# Fitting an antibody to the J domain of dnaJ 72

The antibody Fv studied here covered a mostly helical surface, including a short loop, on the J domain of chaperone protein dnaJ 72 from Arabidopsis thaliana. All structures and binding changes were computed, not measured in a laboratory.

Target sequence: DHYQVLGVTRNATKKEVKDAFRRLAIKYHPDKHAQSPEHVRHNATVRFKLVSEAYEVLNDDLKRASYNAGS

Starting antibody: VH: EVQLVQSGAEVKKPGESLKISCKGSGYTFSVFPIGWVRQMPGKGLEWMGYINPFINLIRYSEKFKVQVTISADKSISTAYLQWSSLKASDTAMYYCARIDYSDLTYIGMSVWGQGTLVTVSS VL: DIVMTQTPLSLSVTPGQPASISCRSSQSLLYSDGKNYLHWYLQKPGQSPQLLIYEASNRFSGVPDRFSGSGSGTDFTLKISRVEAEDVGVYYCMQTLRIPYTFGQGTKVEIK

A model of the two together, with the target as the first chain:
């Protein structure tokens, strides 16, 4: 669930979605984990991709509306 | 409930091929890596490798790299371990395990399959 | 490869008494992020392995608090404060710092 991935409620404003994305993207960014063991870096990559995918849907009015309707 | 269910025991002859399976349920399969662990009769645990389905990544212990193939089919939530030509020395119990993280914190192999016993004898 | 050496390889314990298992690695498992990539597993007779301790000292969910892990760098210890019948099995340490990931030889714990 994209809302769970970003840690926001289904009523989250566009600003709240964007703020959550920025915070999580920085936390999981591959550059921040370049010095970690391989499996830790790969886990961060998975998290970064999940966060990016959620943002792509929830920050776009049309995609968000479609996502909510199809859920 | 998170579960890994492995295919049943196999009795094979040297030179035969084999593909054993590990099916995940109760979670989003692709998000977590699956590791494979060998236990020869009466022996300890050996890490064979893992697959991270989300980023299409496979890593092997060098010892096993040319002996087995690790793969997964995300559409049916299943990981595989495969031999093209079995040897008697492949007789062992084979476990799959889901590698867990809590956020960025490594947890480890917290969910294990029941094991698949492979017996290779003439 | 990082070699993991457990001592003892076998341990016979009177019920209710403590047990201690040592694990030594050929290279430091303390990484620059401040974490020790050393974990403990138990394999009870006839069962799949189960996770007990991750990152040297953290008990996995549902693991009784009589189990504790300690140590850093190359020397690690698993302690059982009061051994119970259900604790019998083979204990393995495992490192996940560097591929190939490696297990110790195992320590068999029995009730005498």
């Amino acid at each position: 669930d994209h809302y769970q991935v970003l840690g926001v409620t289904r009523n989250a404003t566009k600003k709240e979605v964007k703020d959550a994305f920025r915070r999580l993207a920085i936390k999981y960014h591959p550059d921040k984990h370049a010095q970690s063991p391989e499996h830790v870096r790969h886990n961060a990559t998975v998290r970064f991709k999940l966060v990016s995918e959620a943002y792509e849907v929830l920050n776009d009015d049309l995609k968000r509306a479609s996502y909510n309707a199809g859920s | 409930e998170v579960q890994l269910v492995q295919s049943g025991a196999e009795v094979k002859k040297p030179g035969e091929s084999l593909k054993i399976s590990c099916k995940g349920s109760g979670y989003t399969f692709s998000v977590f890596p699956i590791g494979w662990v060998r236990q020869m009769p009466g022996k300890g645990l050996e890490w064979m490798g893992y697959i991270n389905p989300f980023i299409n990544l496979i890593r092997y212990s060098e010892k096993f790299k040319v002996q087995v193939t690790i793969s997964a089919d995300k559409s049916i939530s299943t990981a595989y371990l495969q031999w093209s030509s079995l040897k008697a020395s492949d007789t062992a119990m084979y476990y799959c395990a889901r590698i867990d993280y809590s956020d960025l914190t490594y947890i480890g192999m917290s969910v294990w399959g029941q094991g698949t016993l492979v017996t290779v004898s003439s | 490869d990082i070699v993991m050496t457990q001592t003892p390889l076998s341990l016979s314990v009177t019920p209710g008494q403590p047990a201690s298992i040592s694990c030594r690695s050929s290279q430091s498992l303390l990484y620059s992020d401040g974490k020790n990539y050393l974990h403990w597993y138990l394999q009870k007779p006839g069962q799949s392995p189960q996770l007990l301790i991750y990152e040297a000292s953290n008990r996995f969910s549902g693991v009784p608090d009589r189990f504790s892990g300690s140590g850093s760098g190359t020397d690690f210890t698993l302690k059982i404060s009061r051994v119970e019948a259900e604790d019998v099995g083979v204990y393995y340490c495992m490192q996940t710092l560097r591929i190939p990931y490696t297990f110790g030889q195992g320590t068999k714990v029995e009730i005498k």

Each step mutated the best design so far. Residues are numbered sequentially along each chain.

## Step 1

With heavy-chain phenylalanine 54 to proline and light-chain threonine 96 to valine, the predicted interaction was undisturbed. Phe54 had rested against target Val46, Lys49 and Leu50; proline kept Val46 and made a backbone hydrogen bond to Lys49. Valine lost Thr96's backbone hydrogen bond to target His39. The lost contacts seemed dispensable, but with no gain, the starting design stayed.

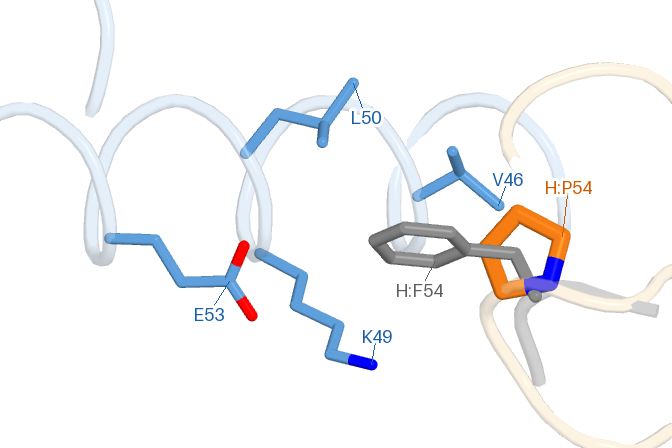
Heavy-chain phenylalanine 54 (gray) to proline (orange), with target Val46, Lys49 and Leu50 (blue). Each close-up shows one of several predicted models, with close polar atoms joined by dashes; the description keeps to bonds found in a majority of the models.

## Step 2

The variant with heavy-chain isoleucine 55 to threonine and arginine 59 to glycine was predicted to perform worse than the best design so far. Ile55 had touched target His42, and Arg59 had formed a salt bridge with target Glu38. Losing nonpolar bulk or the charge pair could have hurt, but the variant could not be placed reliably.

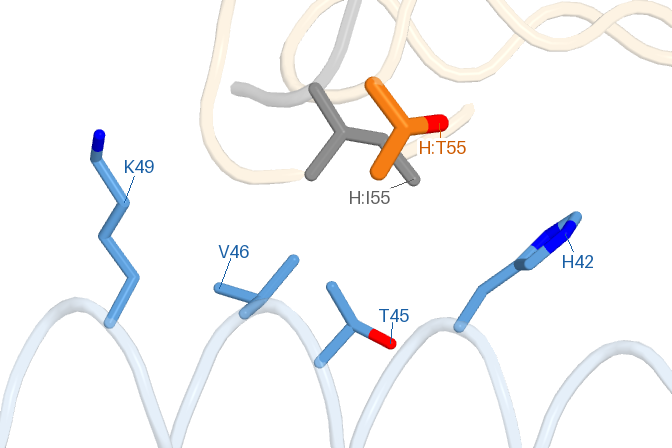
Heavy-chain isoleucine 55 to threonine, with target His42, Thr45 and Val46.

## Step 3

Heavy-chain phenylalanine 54 to proline and leucine 104 to isoleucine produced looser predicted binding. Leu104 had nestled among target Lys27, Tyr28, His33 and Ala44. Since Pro54 was tolerated in step 1, isoleucine's different branching was the likelier problem, although no trustworthy structure was available to confirm it.

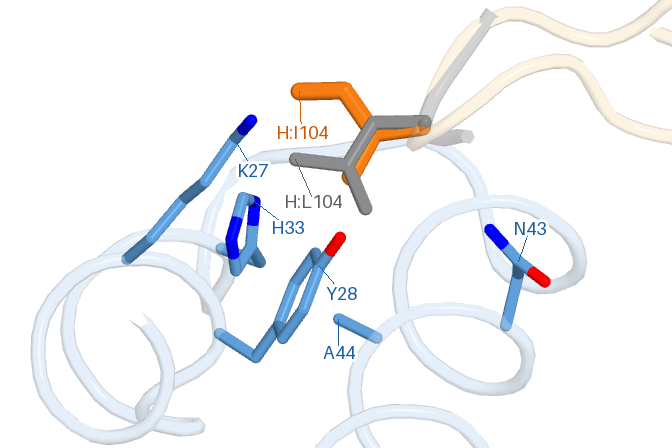
Heavy-chain leucine 104 to isoleucine, with target Lys27, Tyr28, His33 and Ala44.

## Step 4

With heavy-chain tyrosine 106 to lysine, predicted binding worsened sharply. This CDR-H3 ring had lain against target His39. The new arrangement was uncertain, but a flexible, positively charged chain was plausibly a poor substitute for an aromatic face.

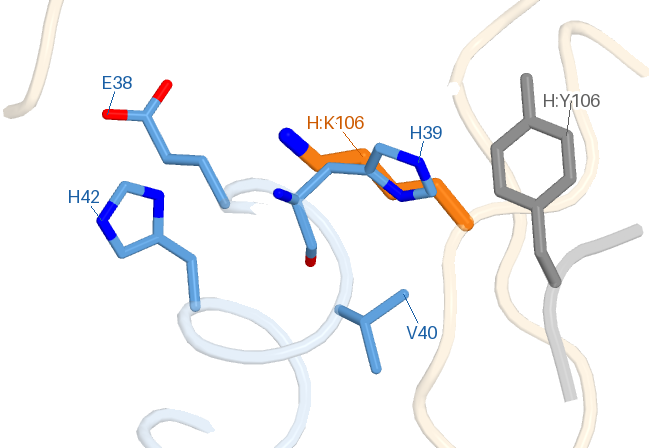
Heavy-chain tyrosine 106 to lysine, overlaid on the earlier design's pose, with target Glu38, His39 and Val40.

## Step 5

The predicted affinity of the light-chain tyrosine 101 to glutamate variant came out ahead. The CDR-L3 tyrosine had only grazed target His39, and glutamate made no lasting contact with the target, so direct contacts did not explain the gain. The mutation was carried forward.

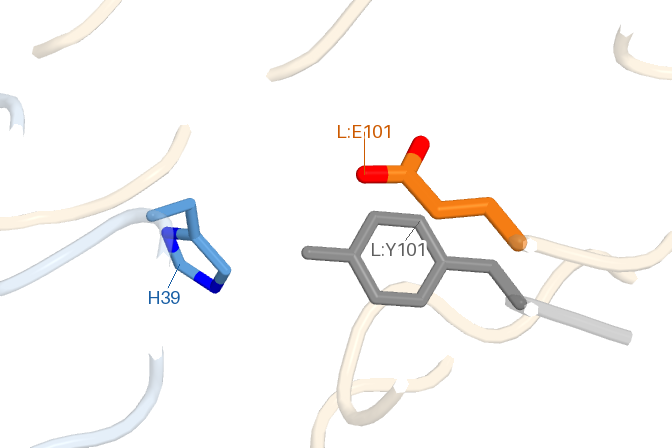
Light-chain tyrosine 101 to glutamate, with target His39.

## Step 6

After light-chain tyrosine 31 to glutamine, the modelled interaction was undisturbed. In CDR-L1, Tyr31 had hydrogen-bonded to the backbone of target Gln35 and leaned on Ser36 and Pro37. Glutamine retained only Pro37, suggesting that this target loop did not require an aromatic partner here. The mutation was not kept at this step.

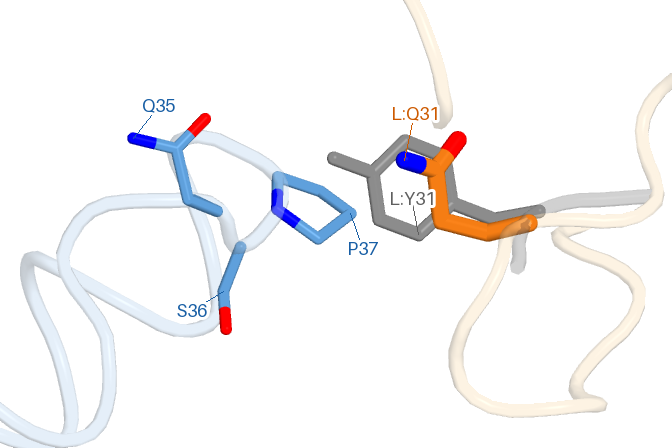
Light-chain tyrosine 31 to glutamine, with target Gln35, Ser36 and Pro37.

## Step 7

The variant with heavy-chain leucine 57 to glutamine and tyrosine 101 to leucine was predicted to perform worse. Gln57 still met target His42, while Leu101 kept the tyrosine's contacts with target His39 and Asn43 and added Val40. Contact chemistry may have mattered more than extent: one position became polar and the other lost its ring.

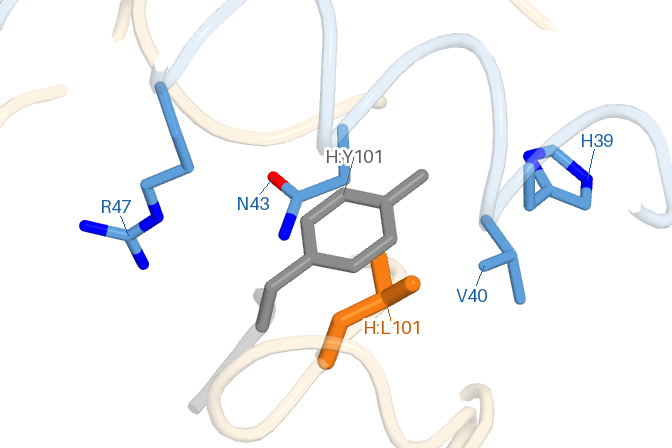
Heavy-chain tyrosine 101 to leucine, with target His39, Val40 and Asn43.

## Step 8

Heavy-chain phenylalanine 54 to leucine and light-chain tyrosine 31 to leucine produced roughly equivalent predicted binding. Leu54 covered target Val46, Lys49 and Leu50 as the ring had, so an aliphatic side chain apparently sufficed. Leu31 gave up target Gln35 and Ser36 but kept Pro37, echoing step 6. Neither mutation was retained.

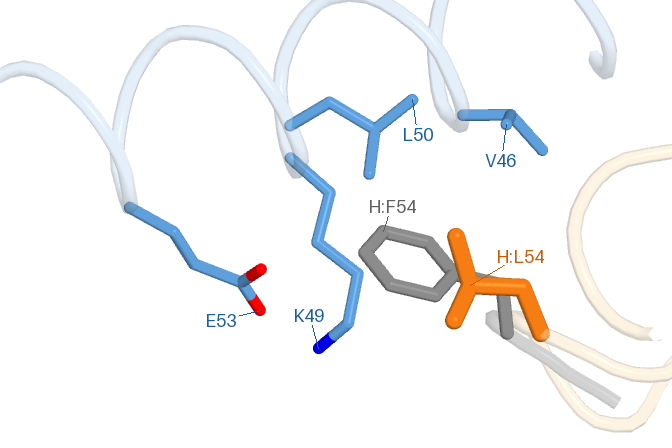
Heavy-chain phenylalanine 54 to leucine, with target Val46, Lys49 and Leu50.

## Step 9

With heavy-chain asparagine 52 to tyrosine and aspartate 103 to tryptophan, predicted binding worsened. Asn52 had only brushed target Val46, whereas tyrosine lay against His42, Asn43 and Val46 and hydrogen-bonded to Asn43. Trp103 contacted target Leu24, Lys27 and Tyr28 but forfeited aspartate's salt bridge to Lys27 and hydrogen bond to Tyr28. Those polar losses may have outweighed the added packing.

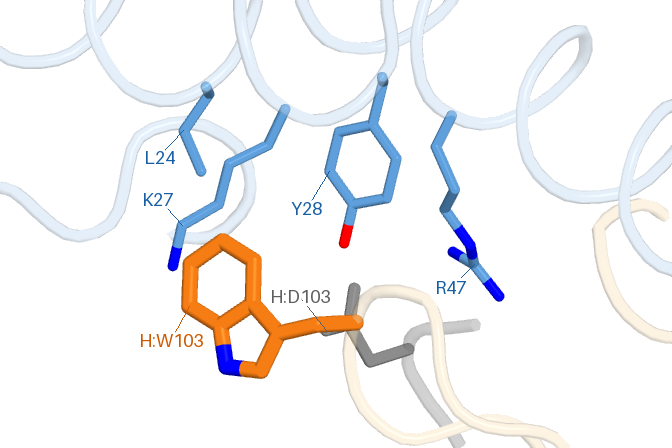
Heavy-chain aspartate 103 to tryptophan, with target Leu24, Lys27 and Tyr28.

## Step 10

The predicted affinity of the heavy-chain leucine 57 to tyrosine variant came out about even. Tyrosine preserved the contact with target His42 and hydrogen-bonded to Glu38, while heavy-chain Arg59 lost its packing against that glutamate. The changes may have cancelled, and Leu57 stayed.

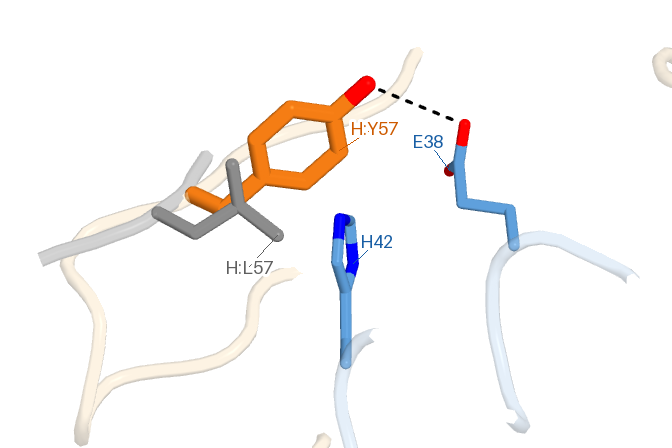
Heavy-chain leucine 57 to tyrosine, with target Glu38 and His42.

## Step 11

Due to heavy-chain aspartate 103 to serine and light-chain tyrosine 31 to phenylalanine, the predicted interaction was undermined. Serine replaced the salt bridge to target Lys27 with a hydrogen bond and lost the bond to Tyr28. Phenylalanine lost the bond to the backbone of target Gln35. That loss had been tolerated in steps 6 and 8, making the missing aspartate the likelier cause.

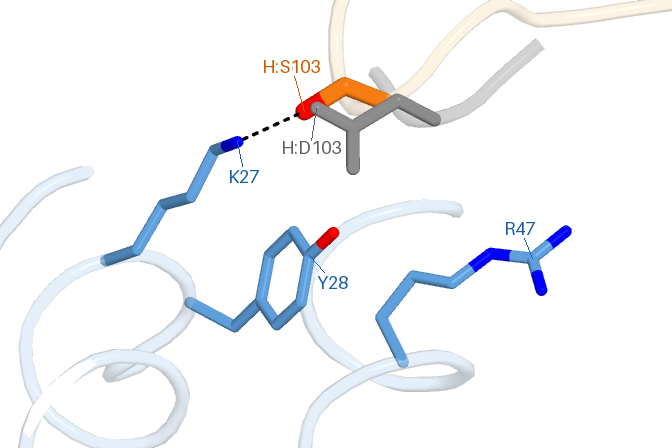
Heavy-chain aspartate 103 to serine, with target Lys27, Tyr28 and Arg47.

## Step 12

The variant with heavy-chain arginine 59 to glutamine and tyrosine 101 to alanine was predicted to perform worse. Neutral glutamine offered target Glu38 a hydrogen bond in place of a salt bridge, and the small alanine reached target Asn43 but no longer His39. Either loss could have been responsible.

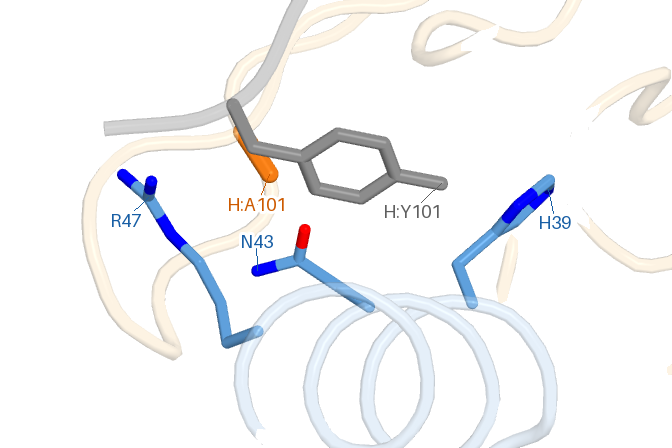
Heavy-chain tyrosine 101 to alanine, with target His39, Asn43 and Arg47.

## Step 13

Heavy-chain tyrosine 50 to lysine and leucine 57 to glutamine produced looser predicted binding. Tyr50 had skimmed target Glu38 and His42, and lysine scarcely reached His39. Gln57 stayed against target His42 and added a hydrogen bond to it. The contacts gave no clear explanation, although Gln57 had also featured in the setback of step 7.

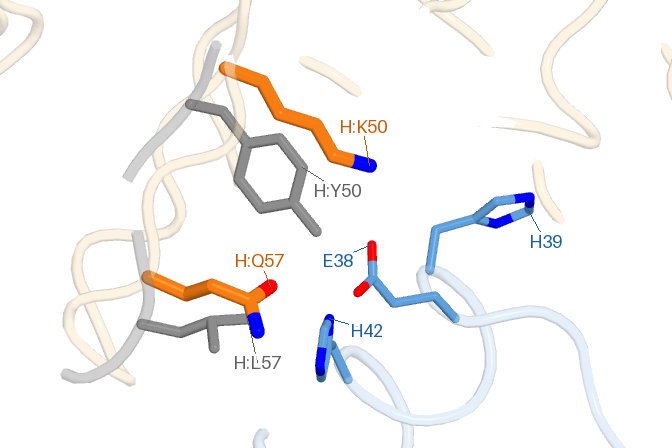
Heavy-chain tyrosine 50 to lysine and leucine 57 to glutamine, with target Glu38, His39 and His42.

## Step 14

With heavy-chain asparagine 52 to tryptophan and light-chain tyrosine 31 to glutamine, predicted binding improved. Where asparagine had hardly reached the target, the broad indole ring spread from CDR-H2 across His39, His42, Asn43 and Val46. Gln31 kept target Pro37 and the bond to Gln35's backbone. Because glutamine alone had made little difference in step 6, tryptophan probably drove the gain. Both mutations were carried forward.

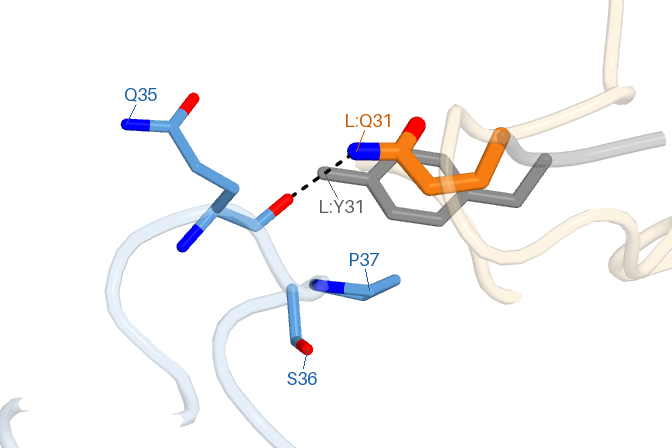
Light-chain tyrosine 31 to glutamine, with target Gln35, Ser36 and Pro37.

## Step 15

With heavy-chain valine 31 to isoleucine and proline 33 to alanine, predicted affinity came out ahead. Ile31 touched target Leu50 as valine had, and neither residue at position 33 made steady contact. A snugger fit or a more relaxed CDR-H1 was possible, but the contacts did not show why the pair helped. Both were kept.

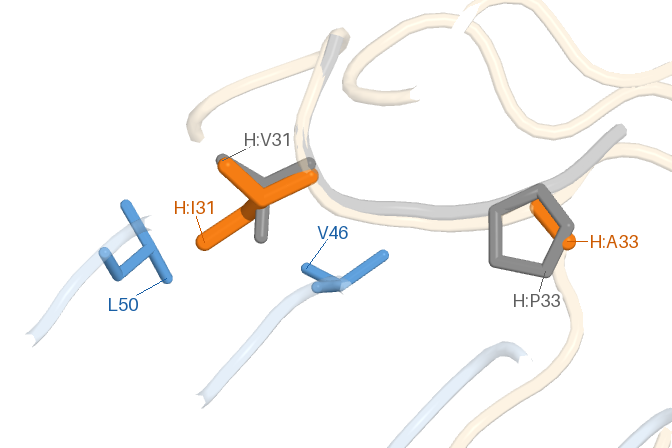
Heavy-chain valine 31 to isoleucine and proline 33 to alanine, with target Val46 and Leu50.

## The final design

The best design came from step 15 and carried heavy-chain Ile31, Ala33 and Trp52 with light-chain Gln31 and Glu101. It was predicted to bind far better than the starting antibody, with moderate confidence in the modelled interface.

Final sequence: VH: EVQLVQSGAEVKKPGESLKISCKGSGYTFSIFAIGWVRQMPGKGLEWMGYIWPFINLIRYSEKFKVQVTISADKSISTAYLQWSSLKASDTAMYYCARIDYSDLTYIGMSVWGQGTLVTVSS VL: DIVMTQTPLSLSVTPGQPASISCRSSQSLLQSDGKNYLHWYLQKPGQSPQLLIYEASNRFSGVPDRFSGSGSGTDFTLKISRVEAEDVGVYYCMQTLRIPETFGQGTKVEIK

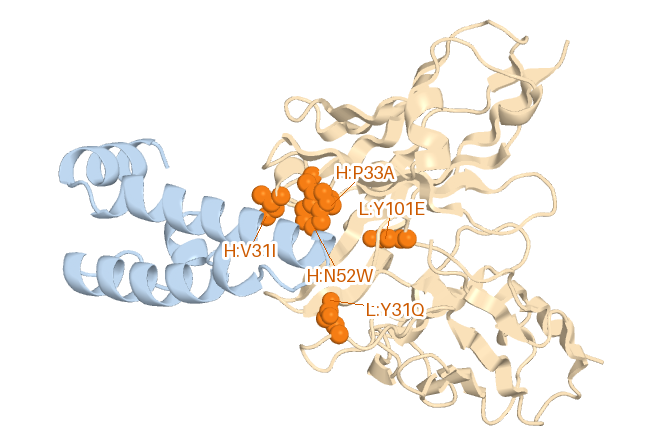
The final complex, with the target pale blue, the antibody pale orange and the mutated side chains as orange spheres.

## What this target wants from a binder

The predictions favored aromatic side chains around target His39, His42 and Asn43, supplied by heavy-chain Tyr50, Trp52, Tyr101 and Tyr106. They also favored two charge pairs, heavy-chain Asp103 with target Lys27 and heavy-chain Arg59 with target Glu38. Nonpolar heavy-chain residues extended the fit: Leu104 beside target Tyr28 and His33, Ile55 and Leu57 against His42, and Ile31 against Leu50. Most of these preferences were inferred from paired mutations.

Heavy-chain position 54 and light-chain position 31 tolerated varied side chains. Light-chain Glu101 was favored over tyrosine without steady contact, so positions just outside the interface also deserved attention.

The predictions argued most strongly against lysine at heavy-chain position 106. They also disfavored variants that removed either salt bridge or, in the heavy chain, lost the ring at 50 or 101, rebranched Leu104, or placed threonine at 55 or glutamine at 57. They favored adding a broad ring where a small residue had scarcely reached the target, with the existing charge pairs left intact.